Side-chain edits in a minibinder against a bacterial macro domain

How can a small helical protein hold on to a surface where flexible, positively charged side chains lie among nonpolar groups and exposed loop backbone? Covering such a surface displaces water, and any polar group buried along the way needs a new partner. Here the surface belongs to a bacterial macro domain-containing protein, possibly one domain of a longer chain, and the binder has 77 residues. All structures and binding outcomes below are computed predictions, with no assay behind them.

Target sequence: MIELKQGDLLHSAAKALVNTVNCVGVMGRGIALQFRKAFPESFAAYKTLCERGGVKPGRMMVYDLGRLSNPRYVINFPTKRHWKDKSRMEDIEAGLTALVEEVRARNLRSIAIPPLGCGLGGLDWRDVRPRIEAAFRDLPALRVLLFEPVGVPPLSSGSSAILKRTLVVQTKENGR

Starting binder: DYKKYLKDPDKFLDKFEKYVEKDKKKLDKYKKYIKKDPEKSRKEMKEYLQYSLEENGGDLEKALEEGSYVVESKVLN

Each step edits the best design so far and is compared with it. Edited positions always belong to the binder.

Step 1 makes N56H+V70P, in the binder's fourth and fifth helices. The starting design cannot be placed reliably on the target, so its residues have no known contacts. Predicted affinity falls, and the pair is dropped. The variant's placement is also uncertain. Proline lacks a backbone NH and may disturb the fifth helix, but its effect cannot be separated from that of the histidine.

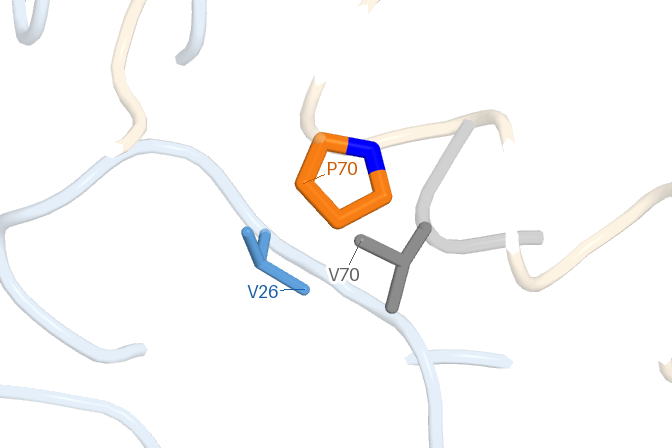
V70P near target V26, with the old side chain in gray, the new one in orange and target residues in blue. Each close-up shows one of several predicted models, with close polar atoms joined by dashes; some don't hold up in repeat predictions, and the text doesn't count them.

Step 2, Y48W+K74L, enlarges an aromatic ring in the fourth helix and removes a charge from the fifth, again at positions without assigned contacts. Computed binding is about unchanged, so the starting design stays. W48 rests against target V26, G28, R29 and W83, while L74 grazes target V26 and K47. Why these contacts bring no predicted gain is unclear.

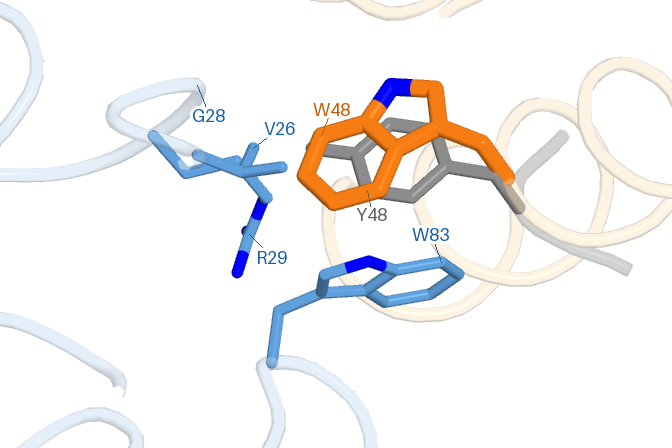
Y48W with target V26, G28, R29 and W83.

Step 3 combines E47L+L76K, removing an acid from the fourth helix and adding a base to the terminal loop. Neither original residue has a known partner. The result is a predicted loss, and neither edit is kept. No dependable binding mode emerges, though a more positive binder could be a poorer match for a basic surface.

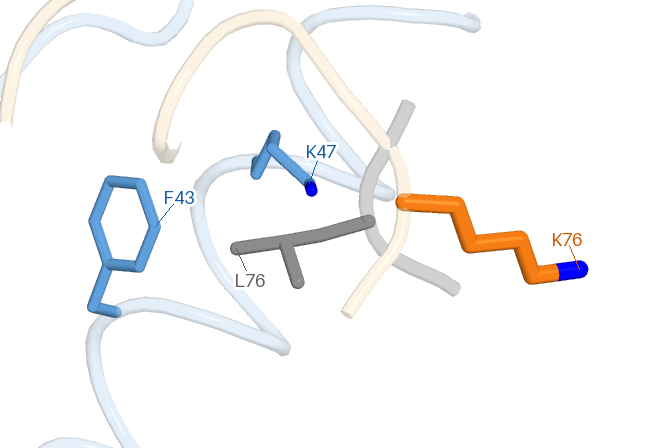
L76K with target F43 and K47.

In step 4, I34L+Y48F reshapes a side chain in the third helix and takes the hydroxyl off Y48, both without established contacts. The pair is computed to be unfavorable and is set aside. With the variant's position unresolved, no contact explains the result.

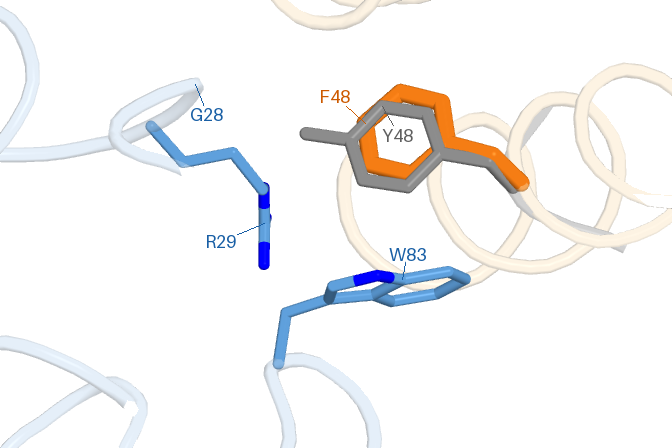
Y48F with target G28, R29 and W83.

Step 5, Y51K+Y69W, replaces tyrosines of the fourth and fifth helices whose partners are so far undefined. Computed binding goes down, and both tyrosines stay. The variant is not reliably docked, leaving open whether the added charge or the larger ring matters more.

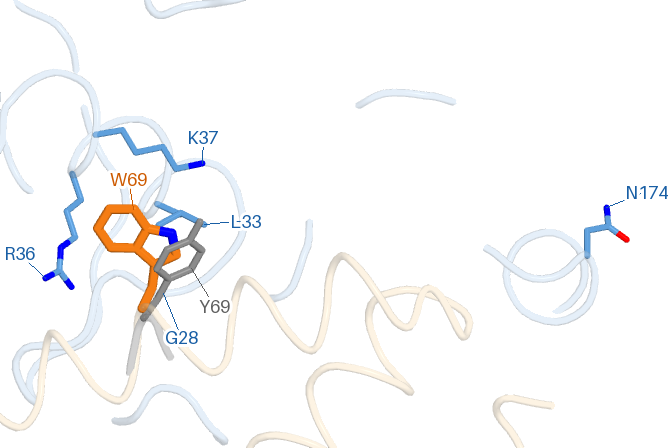
Y69W with target G28, L33, R36, K37 and N174.

Step 6 tries Y48D+S73A, trading a ring for a short acid and removing a hydroxyl from the fifth helix. The old contacts are unknown. Predicted affinity falls, and the edits are discarded. The placement remains uncertain, but adding negative charge is evidently not enough in this combination.

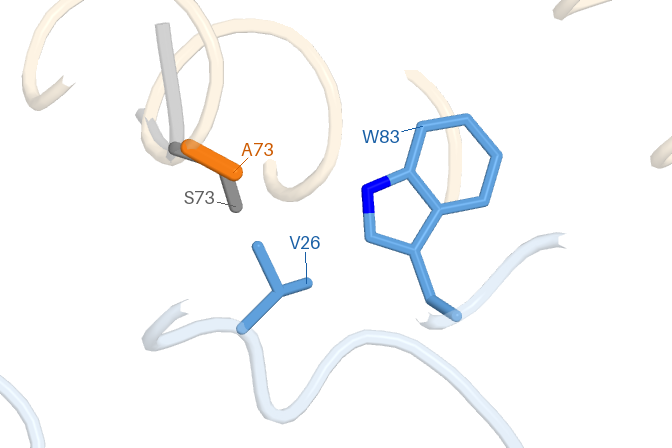
S73A with target V26 and W83, the old binder overlaid on the new pose.

Step 7, S73F+L76S, puts a bulky ring in the fifth helix and a small polar group in the terminal loop, where no partners have yet been assigned. This is a predicted loss, so the starting design is retained. There is no trustworthy interface from which to read a cause.

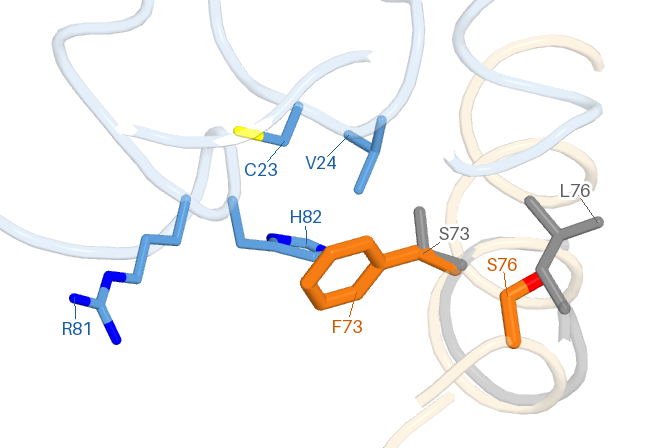
S73F+L76S with target C23, V24, R81 and H82, the old binder overlaid on the new pose.

Step 8 makes E47D+Y69N, shortening an acid in the fourth helix and exchanging a ring for a small amide in the fifth. Neither old residue has defined contacts. Predicted affinity rises, and this becomes the best design so far. The binder now has a well-defined position: N69 lies against target G28 and L33, and its backbone hydrogen-bonds to target R36, while D47 only brushes target W83. A compact residue at 69 may let the helix approach the glycine-containing loop, although neither edit is tested alone.

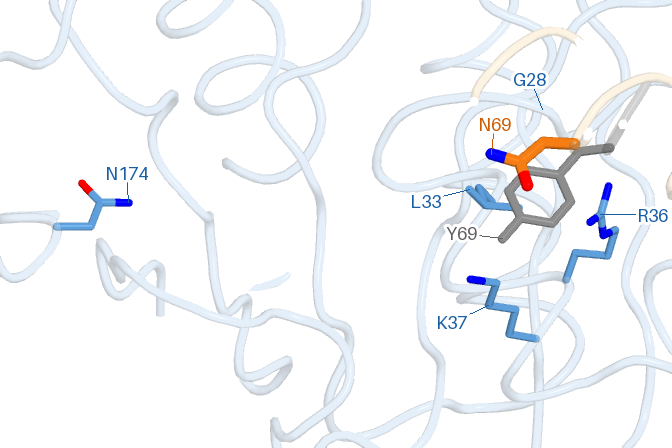
Y69N with target G28, L33, R36, K37 and N174.

Step 9 is E66D+L76M. In the fifth helix, E66 lies against target R29 and forms a salt bridge with it. L76 touches target R36 and F43, and its backbone hydrogen-bonds to target K47. The pair is computed to be favorable and is carried forward. D66 keeps the salt bridge, and M76 keeps the leucine's contacts while also reaching target P40. The longer, unbranched methionine plausibly covers this helical patch better, though the shorter acid may contribute too.

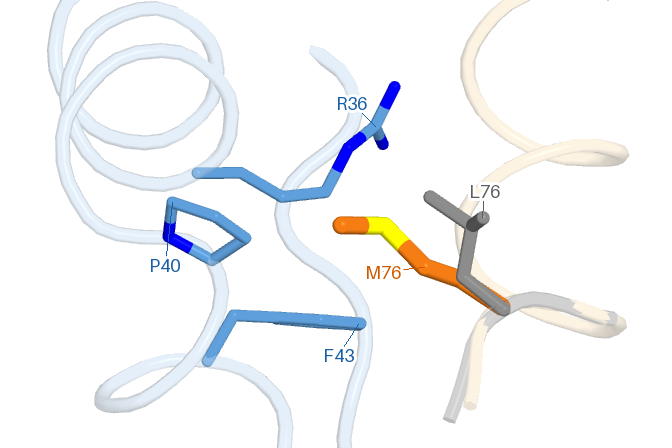
L76M with target R36, P40 and F43.

Step 10 introduces E55R+D66S. E55, in the fourth helix, just skims target R29 and K86, and D66 pairs with target R29. Computed binding goes down sharply, and the edits are dropped. The binder loses its defined position. A likely reason is that one edit removes the arginine's counter-charge while the other brings a positive charge close to it.

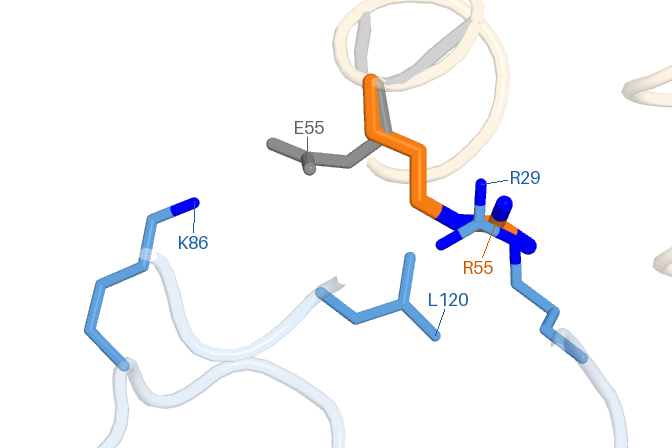
E55R with target R29, K86 and L120, the variant overlaid on the earlier design's pose.

Step 11, N69L+M76I, alters the amide that meets target G28 and L33 and the methionine that covers target R36, P40 and F43. A large predicted loss follows, so N69 and M76 remain. The variant cannot be placed with confidence. Leucine may fit poorly beside the target loop, or isoleucine, branched close to the backbone, may lack methionine's reach.

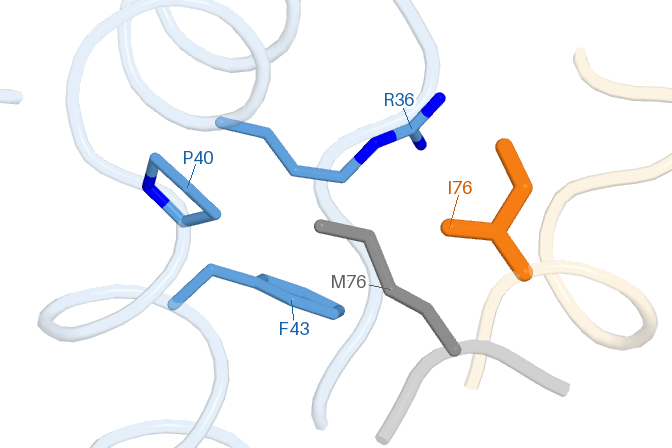
M76I with target R36, P40 and F43, the variant overlaid on the earlier design's pose.

Step 12 makes D66Q+S73V. D66 supplies the salt bridge to target R29. S73 sits against target V26 and hydrogen-bonds to target R36 and the backbone of target M27, while its own backbone bonds to target K47. Predicted affinity falls steeply, and the pair is rejected. The binding mode becomes uncertain, perhaps because glutamine has no charge and valine has no hydroxyl to continue these polar interactions.

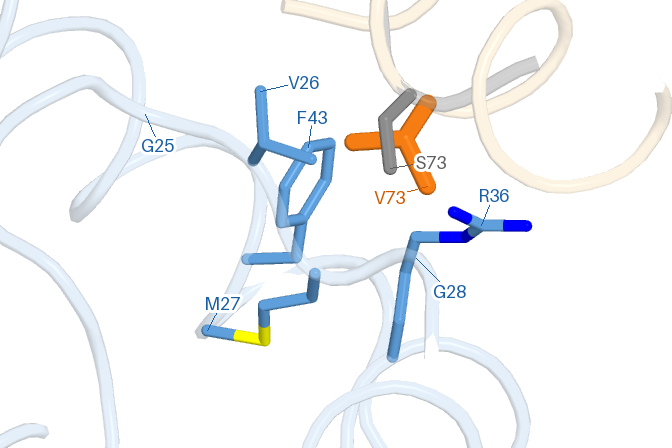
S73V with target G25, V26, M27, G28, R36 and F43, the variant overlaid on the earlier design's pose.

Step 13, E55Q+S73M, neutralizes the acid that lightly touches target R29 and K86 and replaces the serine bonded to target M27 and R36. It is computed to be strongly unfavorable and is not kept. Again no reliable docking remains. Every replacement of S73 has accompanied a predicted loss, which suggests a need for its small size and hydroxyl, though a second edit is always present.

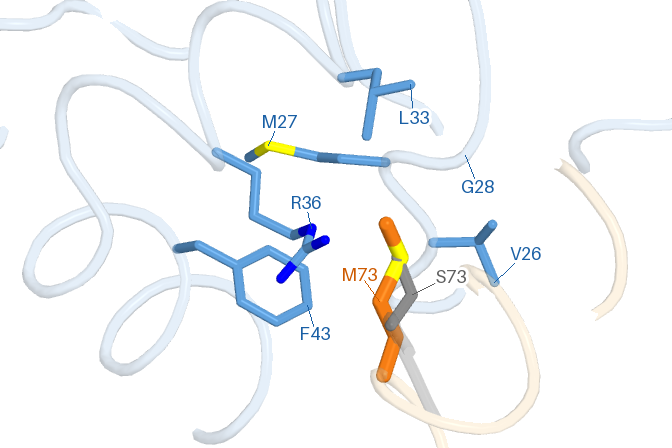
S73M with target V26, M27, G28, L33, R36 and F43.

Step 14 is the single edit V70F, at a fifth-helix position that touches target V26. Computed binding goes up by a wide margin, giving a new best design so far. F70 keeps the V26 contact and extends to target W83. The ring probably bridges these nonpolar side chains from separate target loops, burying surface that valine cannot reach. Here the predicted gain belongs to one edit.

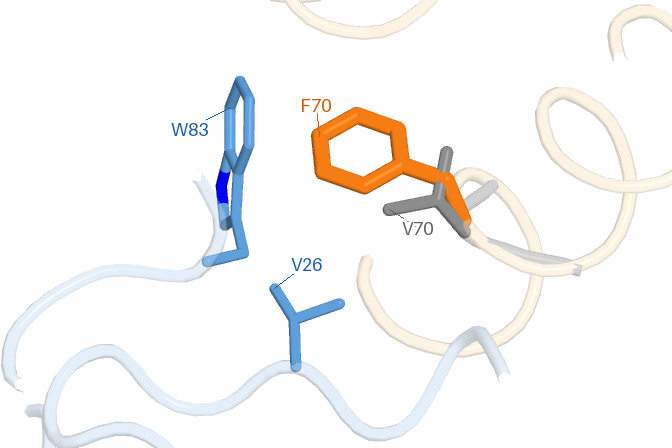
V70F with target V26 and W83.

Step 15 makes E55V+D66E. By now E55 lies against target R29 and forms a salt bridge with target K86, while D66 still pairs with target R29. Predicted affinity holds about level, and the edits are not adopted. E66 preserves the salt bridge to R29. V55 gives up the glutamate's contacts and meets target L120, and binder Y48 and Y51 lose their interactions with target R29. The new nonpolar contact may offset these losses.

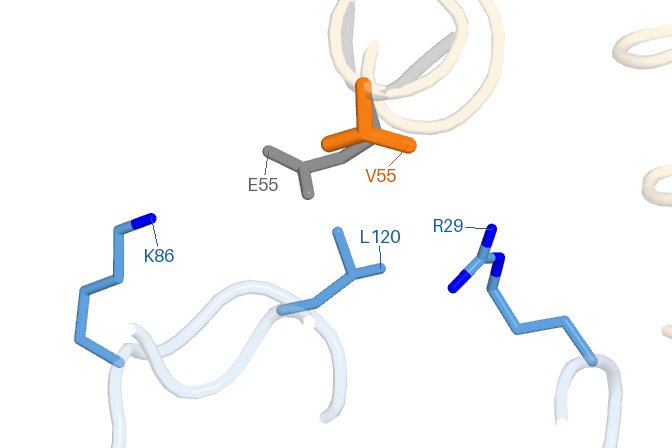
E55V with target R29, K86 and L120.

The best design overall is that of step 14, which carries E47D+E66D+Y69N+V70F+L76M. Its modelled interface is confident, and its predicted affinity is far above that of the start.

Final binder: DYKKYLKDPDKFLDKFEKYVEKDKKKLDKYKKYIKKDPEKSRKEMKDYLQYSLEENGGDLEKALEDGSNFVESKVMN

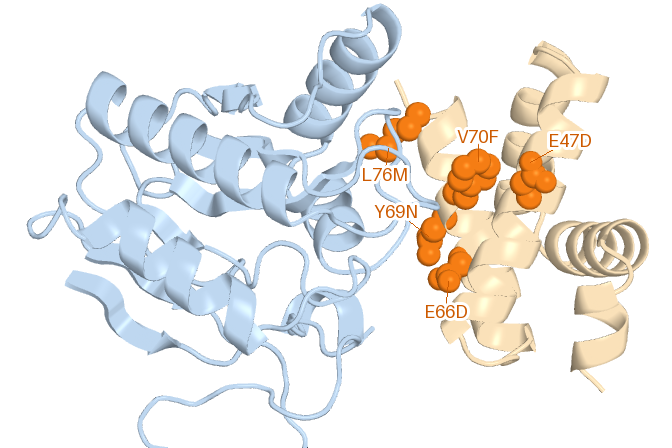
The final complex, with the target in pale blue, the binder in pale orange and side chains that differ from the start as orange spheres.

The predictions favor a binder that combines nonpolar cover with well-placed polar groups, mainly along its fifth helix. The clearest preference is phenylalanine at 70, spanning target V26 and W83. Paired edits point to a compact asparagine at 69 beside target G28 and L33, a serine at 73 bonding to target M27 and R36, and a flexible methionine at 76 over target P40 and F43. Position 66 appears to need an acid, of either length, for target R29. Binder E72 forms a salt bridge with target R36, and the binder backbone at 73, 74 and 76 engages target K47.

On the fourth helix, Y48 lies against target R29 and W83, and Y51 hydrogen-bonds to target R29, K80 and the backbone of W83. E55 pairs with target K86, though that salt bridge appears replaceable. The predictions argue against removing the charge at 66, making 69 or 73 nonpolar, putting proline at 70, and adding positive charge at 51, 55 or 76, with the caution that each was tried only alongside another edit. Binder K36 remains close to target K47, a like-charge pairing whose cost is untested.